Biochemist: The target is a DUF3892 domain-containing protein from a Betaproteobacteria bacterium, and the binder is a 121-residue nanobody.

Target sequence: MRISCVNTQWVGGIEEISGVGGTERDGSPWTSPVGAVIAAIQDGRPYFVLTPVQALLVSVYVDAAGRKRLKAGFDEDDARLLRLARCA

Starting nanobody: EVQLVESGGGTVQPGGSLRLSCEVSGTGIIILVMGWDRQAPGKQRELVATILNPGVTDYADSVKGRFAISRDKDKNTVYLEMNNLKPEDTAVYYCDVIAYDLRLGEYVDSWGQGTQVTVSS

In silico complex, binder last:
């Protein structure tokens, strides 16, 4: 699943990813809560983001507070994902 | 511009096999994702299989274990091996790509004109 946008929420003054999304083949938008994407990735479903030179797999990491979050490629956190456009 | 040429469609009996091929070409592009969609009469177009660079694959649930996507990086060719074909697999199959166009500085989605696959006794 290609991710091309994110939904975010503010938690304690910090912007966090609450969902991801993209566009279906027919041009219609899709979105999914971040928890559903984490579960799908851990079941073996690949999610990815694109760069001009390669696709980067989205993976699950655990932050310092023990929460599961998403990251792209070999990033250490979700900063690249947070730079995506917001879903419509 | 990306050009896609699909081949390998045809008519087979239930339980039969087909291999679809798609050659992808173009200047000033970087191919990031290749795949196959299908559209049956009166139905929405659906994703069948995807292969990423560097070769990670994904499949629609209805074809897992029966279809296999692969690519030949030397020719920019993507294949779909279809085994144990069922009447519900009858559709037009489209090769598709996502590429980065170096001249436009944009991602482009492109697909071919399709190849008919018919599964009937």
């Amino acid at each position: 699943m290609r991710i091309s946008c994110v939904n975010t929420q503010w938690v304690g003054g910090i912007e966090e990813i609450s969902g991801v999304g993209g566009t279906e083949r027919d041009g219609s938008p899709w979105t999914s809560p971040v928890g559903a994407v984490i579960a799908a990735i851990q079941d073996g479903r690949p999610y990815f983001v694109l760069t001009p030179v390669q696709a980067l797999l989205v993976s699950v990491y655990v932050d310092a507070a023990g929460r599961k979050r998403l990251k792209a490629g070999f990033d250490e956190d979700d900063a690249r994902l947070l730079r995506l456009a917001r879903c419509a | 511009e990306v050009q896609l040429v699909e081949s390998g469609g045809g008519t087979v009996q239930p339980g039969g096999s087909l291999r679809l091929s798609c050659e992808v070409s173009g200047t000033g592009i970087i191919i990031l994702v290749m795949g196959w969609d299908r559209q049956a009469p009166g139905k929405q177009r659906e994703l069948v299989a995807t292969i990423l660079n560097p070769g990670v694959t994904d499949y629609a649930d209805s074809v897992k274990g029966r279809f296999a996507i692969s690519r030949d990086k030397d020719k920019n060719t993507v294949y779909l091996e279809m085994n144990n074909l069922k009447p519900e697999d009858t559709a037009v199959y489209y090769c598709d790509v996502i590429a980065y166009d170096l001249r436009l500085g944009e991602y482009v989605d492109s697909w071919g004109q399709g190849t008919q696959v018919t599964v009937s006794s």

What does the site look like?

Structural biologist: It combines a largely hydrophobic stretch of strand and loop, including target P46, F48, L50, P52, V53 and L57, with loop arginines such as R25 and R45. Numbering runs sequentially along each chain, without an antibody scheme. All structures and binding changes here are computed, and none is confirmed by measurement.

Biochemist: In CDR3, binder I98 rests on target L50, while binder Y107 lies against target L50 and T51 and hydrogen-bonds to their backbone. Would I98T with Y107N help or hurt?

Structural biologist: Hurt, by prediction. Both smaller side chains only graze the target. Lost hydrophobic packing probably outweighs a new salt bridge from binder D109 to target R2. The starting sequence remains the working design.

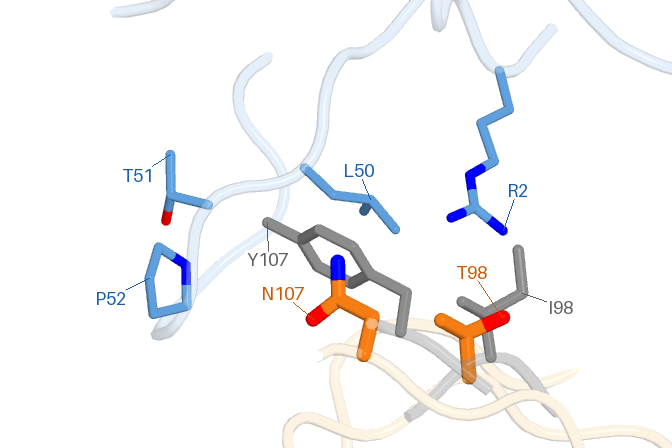
I98T and Y107N near target R2, L50, T51 and P52, with old side chains gray, new ones orange and target residues blue. Here and below, any dashes link polar atoms that lie close in one sampled model; the text goes by what most predictions agree on, which may be fewer bonds.

Biochemist: Binder D96, also in CDR3, forms a salt bridge with target R25. Is binding diminished when D96Q accompanies I98T?

Structural biologist: No; predicted binding is enhanced, and this becomes the working design. Binder Q96 touches and hydrogen-bonds to target R25, though T98 makes little contact and binder D61 loses its salt bridge to target R45. Binder D37 already pairs with R25, so a neutral partner may suit it better than a second acid, but neither mutation is isolated.

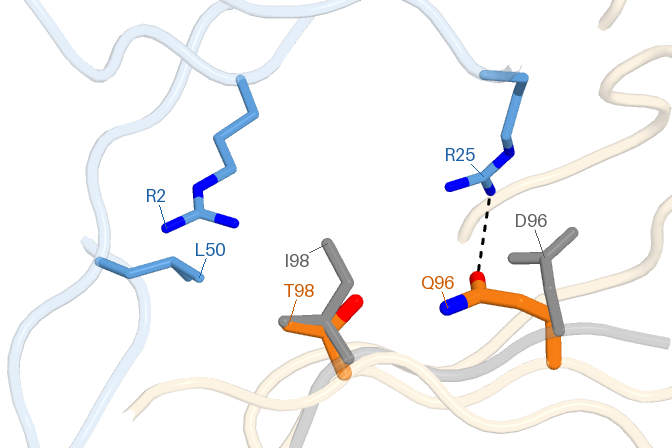
D96Q and I98T with target R2, R25 and L50.

Biochemist: Binder V33 in CDR1 touches target F48, while Y59 in CDR2 has no lasting contact. Assume V33T and Y59W are introduced. Is binding predicted to drop?

Structural biologist: No, it's predicted to stay level, so neither is carried forward. Threonine, close to valine in shape, still meets target F48, and the tryptophan finds no steady partner. New polar contacts to target M1, R2 and R25 bring no evident benefit.

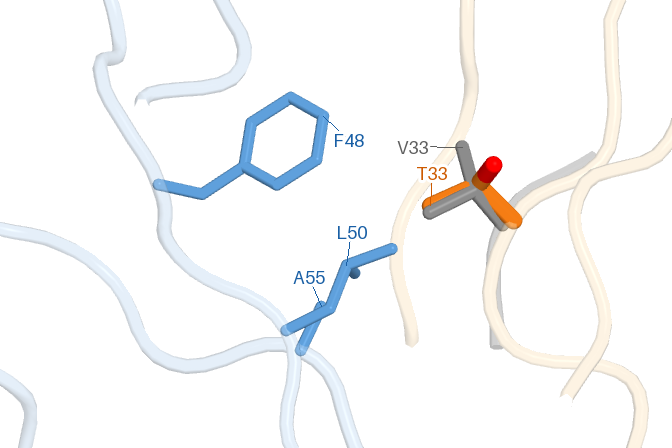
V33T beside target F48, L50 and A55.

Biochemist: Binder I30 in CDR1 sits against target V53, and L52 in CDR2 against target F48. Is binding preserved with I30A and L52Y?

Structural biologist: No, it's predicted to be reduced. The alanine leaves target V53 and only brushes P52, while the tyrosine meets target P46 and F48. Either lost CDR1 packing or the bulkier ring could be responsible.

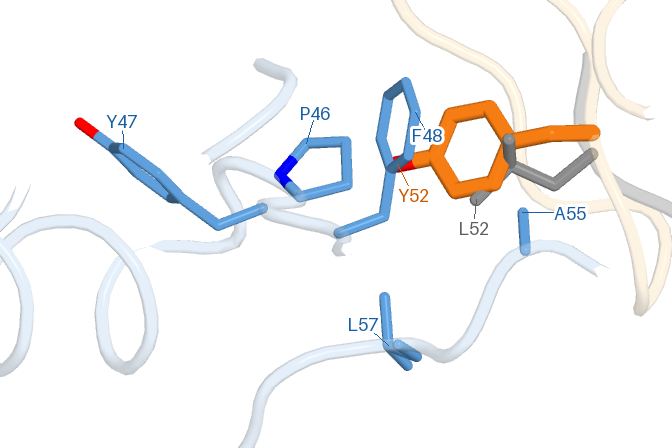
L52Y among target P46, F48, A55 and L57.

Biochemist: Binder L32, near I30 in CDR1, nestles among target L50, V53 and Q54. What is the impact of I30M with L32F?

Structural biologist: Predicted binding strength decreases sharply, and the nanobody cannot be placed reliably. Both residues stay hydrophobic, so shape may be the issue, perhaps a ring too large for the leucine's niche.

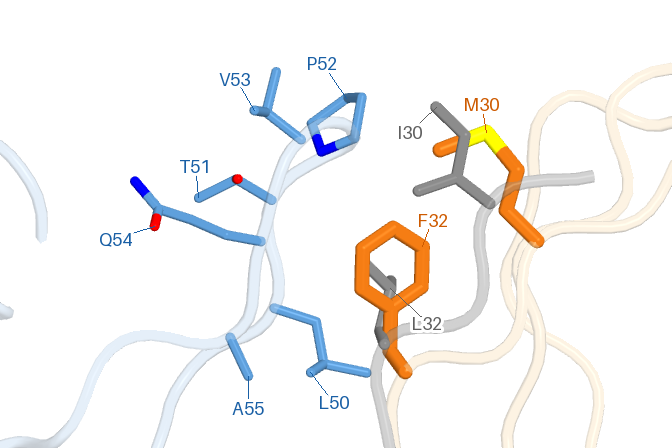
I30M and L32F by the target stretch from L50 to A55.

Biochemist: In CDR3, Y100 touches target P52. Binder Y107 covers target L50 and T51, hydrogen-bonding to the L50 backbone. Would Y100M with Y107I help or hurt?

Structural biologist: Neither, really, in the prediction, so the working design stands. Methionine keeps the contact with target P52, and isoleucine that with L50, without the hydrogen bond. Retained packing may suffice, possibly helped by new contacts elsewhere with target R2, R25 and D26.

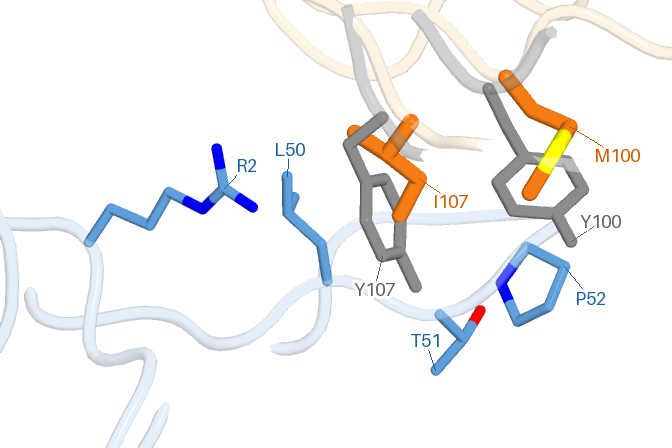
Y100M and Y107I with target R2, L50, T51 and P52.

Biochemist: Binder T57 in CDR2 only skims target P46. Is binding diminished if T57Y is paired with L32K, replacing the leucine against target L50, V53 and Q54?

Structural biologist: Yes, predicted binding is greatly diminished, with no dependable arrangement of the complex. Burying lysine's charge among hydrophobic side chains is a plausible cost, though the tyrosine may contribute.

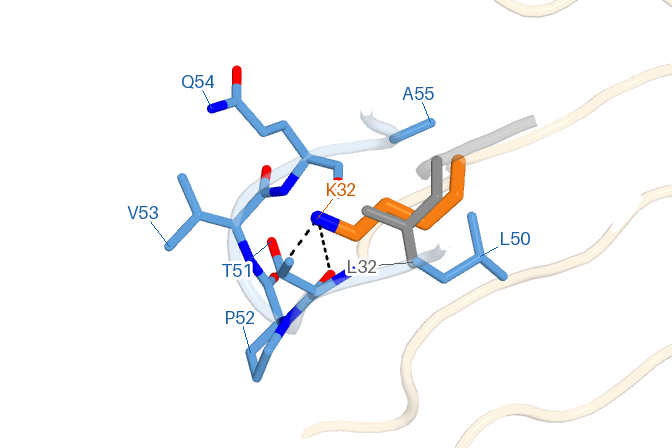
L32K near target L50, V53 and Q54.

Biochemist: Assume I30N and Y107R replace the binder's contacts with target V53 and with L50 and T51, respectively. Is binding predicted to drop?

Structural biologist: Yes, predicted to drop steeply. The asparagine trades packing for a hydrogen bond to the target P52 backbone. The arginine still touches and hydrogen-bonds to target L50, but lies close to target R2. Charge repulsion and lost hydrophobic contact may both count.

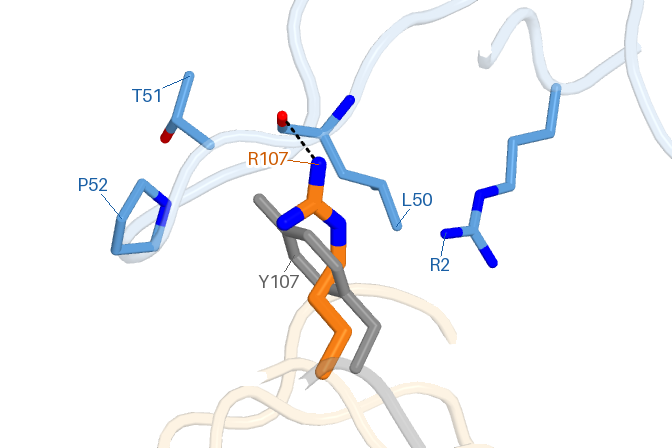
Y107R with target R2, L50, T51 and P52.

Biochemist: Is binding preserved with V33I, at the binder's contact with target F48, plus Y107L, at its contact with target L50 and T51?

Structural biologist: No, it's predicted to be much reduced. No trustworthy placement emerges, so contacts cannot explain it. One possibility is that isoleucine's extra carbon crowds target F48.

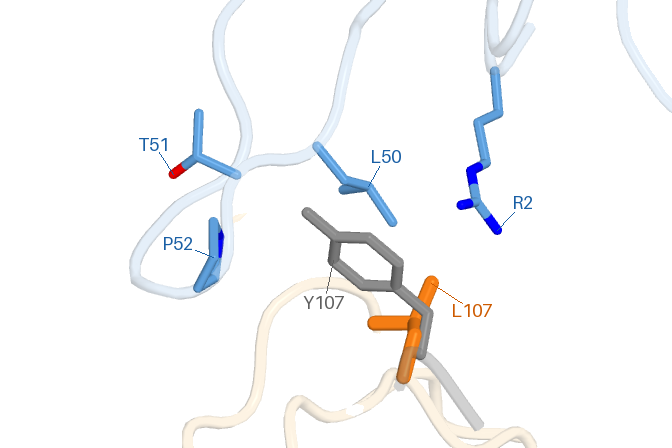
Y107L, overlaid on the earlier design's pose, near target R2, L50, T51 and P52.

Biochemist: Take binder I30 and L52 again, on target V53 and F48 respectively. Identify the impact of I30Q with L52Q.

Structural biologist: Computed binding strength decreases greatly, leaving the binding geometry uncertain. Polar amides are probably poor replacements for hydrocarbon against valine and phenylalanine, although their separate effects are unknown.

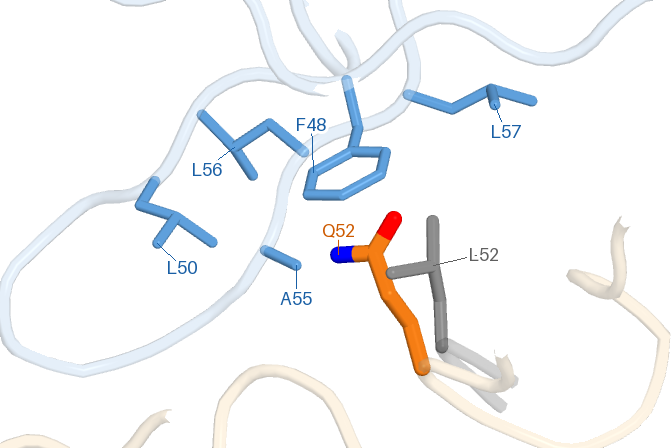
L52Q, superimposed on the earlier design's pose, with target F48, L50, A55 and L57.

Biochemist: Binder P54 in CDR2 has no stable partner, and binder V33 meets target F48. Would V33T with P54I help or hurt?

Structural biologist: Help, according to the prediction, and both join the working design. Binder T33 stays on target F48, and I54 reaches target L57. Binder N53 gains contact with target Q54 and a hydrogen bond to the target V53 backbone, while framework L47 meets target R25. Replacing proline may let CDR2 settle closer while adding hydrophobic surface, but V33T could share the credit.

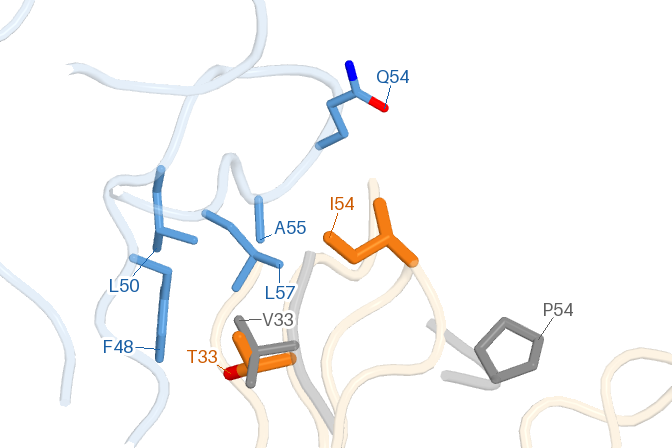
V33T and P54I with target F48, Q54, A55 and L57.

Biochemist: Binder L52 now touches target F48 and A55, and binder L32 still meets target L50, V53 and Q54. Is binding diminished with L32F and L52Y?

Structural biologist: Yes, severely, in the prediction, and no convincing complex forms. Each mutation has appeared in another unfavorable pair, suggesting that aromatic rings fit these leucine sites poorly.

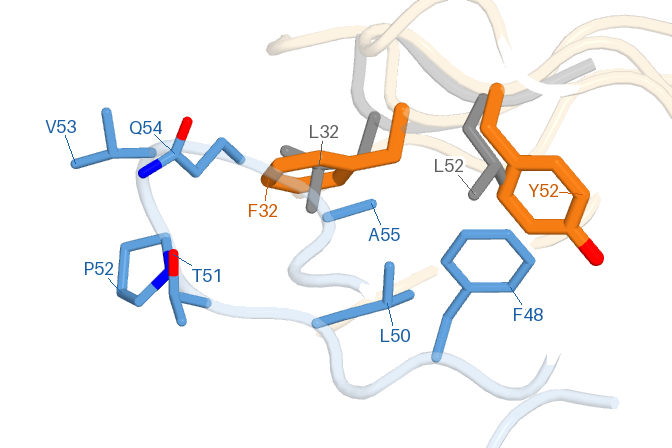
L32F and L52Y near target F48, L50, V53, Q54 and A55.

Biochemist: Binder Y107 now spans target L50, T51 and P52, keeping its backbone hydrogen bond. Assume Y107H comes with L32V, shortening that CDR1 leucine. Is binding predicted to drop?

Structural biologist: Yes, predicted to drop. Valine keeps the leucine's partners, while histidine loses target P52 and moves its hydrogen bond to the target T51 backbone. Both smaller residues may pack less snugly.

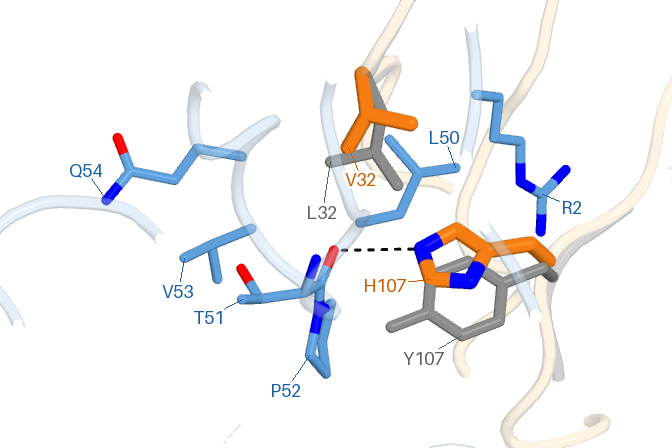
L32V and Y107H along target L50 to Q54.

Biochemist: Binder D58 in CDR2 touches target P46 and salt-bridges to target R45, while binder Q96 hydrogen-bonds to target R25. Is binding preserved with D58Q and the reversion Q96D?

Structural biologist: No, modelled binding is reduced. Binder Q58 keeps target P46 but exchanges R45 for a hydrogen bond to the target M1 backbone. Binder D96 regains its salt bridge. That fits a preference for glutamine at 96, though D58Q may also cost something.

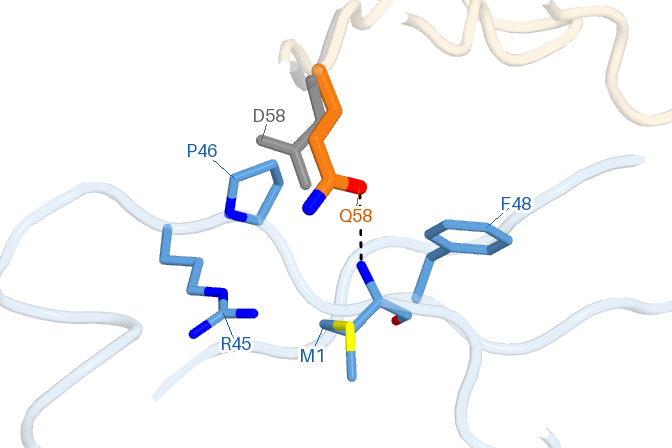
D58Q with target M1, R45, P46 and F48.

Biochemist: What is the impact of D58E, lengthening that partner of target R45, together with T57M, where the binder grazes target P46?

Structural biologist: Predicted binding strength is essentially unaffected, and neither is kept. Methionine remains peripheral. Glutamate gives up target R45 for the M1 backbone, binder I54 leaves target L57, and binder T50 gains a hydrogen bond to target R25. The salt bridge therefore seems replaceable.

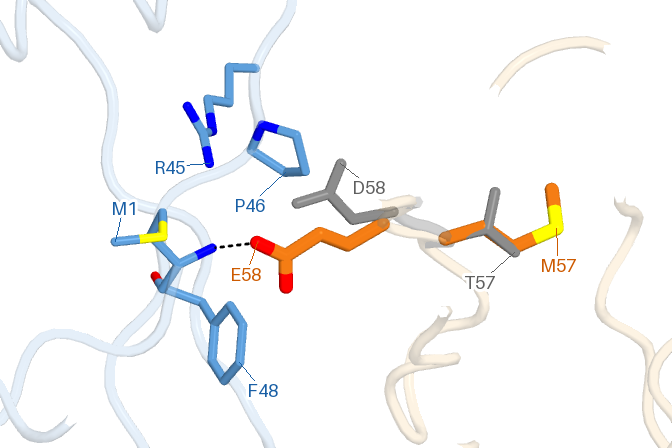
T57M and D58E beside target M1, R45, P46 and F48.

Biochemist: Binder I30 leans on target V53, and binder Y107 on target L50 through P52. Would I30K with Y107L help or hurt?

Structural biologist: Neither, really, as computed, so the working design is unchanged. Lysine still touches target V53, presumably through its hydrocarbon stem. Leucine holds target L50, now also touched by binder T98, and binder D109 pairs with target R2. This points suspicion toward V33I in the earlier Y107L variant, although the background differs.

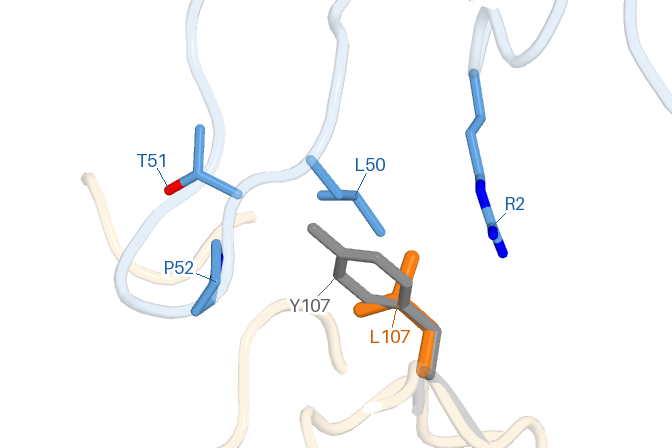
Y107L near target R2, L50, T51 and P52.

Biochemist: Binder V56 in CDR2 contacts target P46 and L57, and binder Y100 contacts target P52. Is binding diminished with V56E and Y100K?

Structural biologist: Yes, it's predicted to be far weaker. Both new residues keep the same partners, so contacts alone don't explain it. The likely penalty is stripping water from charged groups against nonpolar surface.

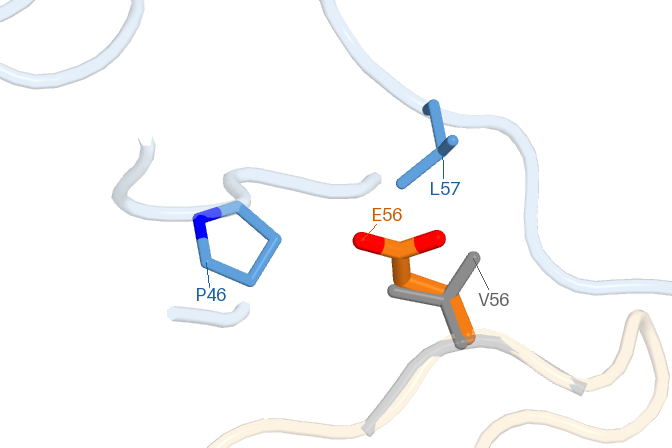
V56E with target P46 and L57.

Biochemist: Binder N53 in CDR2 touches target Q54 and hydrogen-bonds to the backbone of target V53 and A55. Assume N53G comes with L32R, at the leucine facing target L50, V53 and Q54. Is binding predicted to drop?

Structural biologist: Yes, predicted to drop heavily, with no reliable bound position. Glycine cannot make side-chain hydrogen bonds, and arginine brings bulk and charge to a hydrophobic niche. Either might be enough.

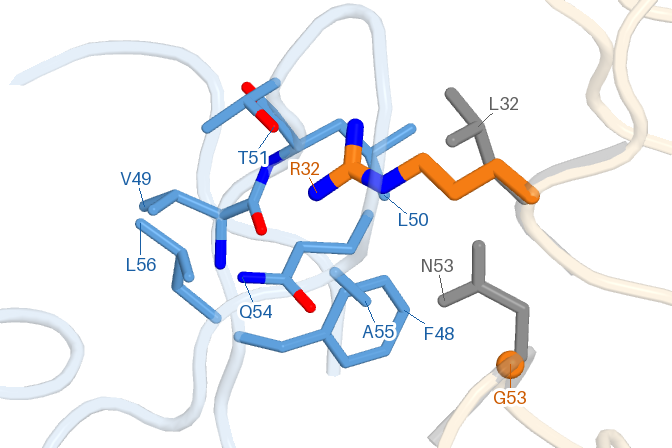
L32R and N53G, laid onto the earlier design's pose, near target F48, L50, Q54 and A55.

Biochemist: Is binding preserved with L52V, where the binder meets target F48 and A55, and Y100F, where it meets target P52?

Structural biologist: No, predicted binding is reduced. Both keep their partners, but binder I54 and V56 lose target L57. The shorter valine may shift CDR2, though an effect of the missing tyrosine hydroxyl cannot be excluded.

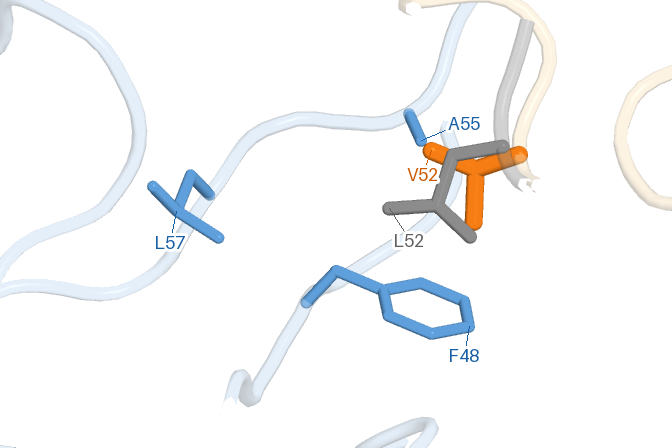
L52V with target F48, A55 and L57.

Biochemist: Which design comes out best overall?

Structural biologist: The working design carrying V33T, P54I, D96Q and I98T. It is predicted to bind far better than the start, with moderate confidence in its modelled interface.

Final nanobody: EVQLVESGGGTVQPGGSLRLSCEVSGTGIIILTMGWDRQAPGKQRELVATILNIGVTDYADSVKGRFAISRDKDKNTVYLEMNNLKPEDTAVYYCQVTAYDLRLGEYVDSWGQGTQVTVSS

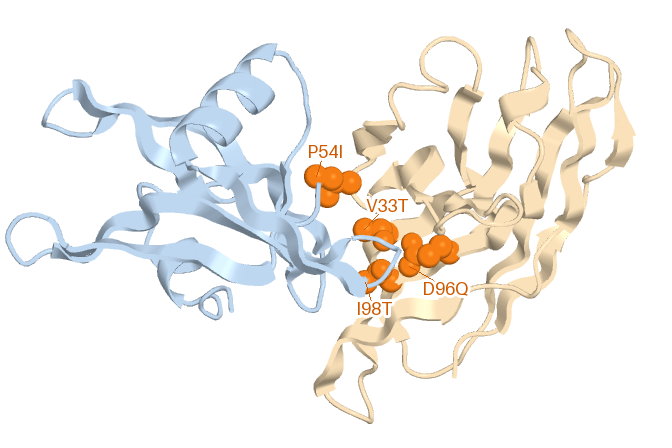
The final complex, with the target pale blue, the binder pale orange and side chains that differ from the start as orange spheres.

Biochemist: So what does this target want from a binder?

Structural biologist: The predictions favor closely fitted aliphatic side chains on its hydrophobic stretch: binder L32 against target L50 and V53, binder L52 against target F48, and binder I54 and V56 against target L57. They also favor small threonine or valine at binder position 33, N53 for hydrogen bonds to the target backbone, and neutral Q96 alongside D37 at target R25.

Binder positions 30, 100 and 107 look more tolerant, but seem to need enough hydrocarbon to cover target V53, P52 and L50, respectively. Because the mutations come in pairs, these individual preferences are inferences. The predictions argue against aromatic, shorter or polar replacements at binder 32 and 52, charge at 32, 56 or possibly 100, and an arginine at 107 beside target R2.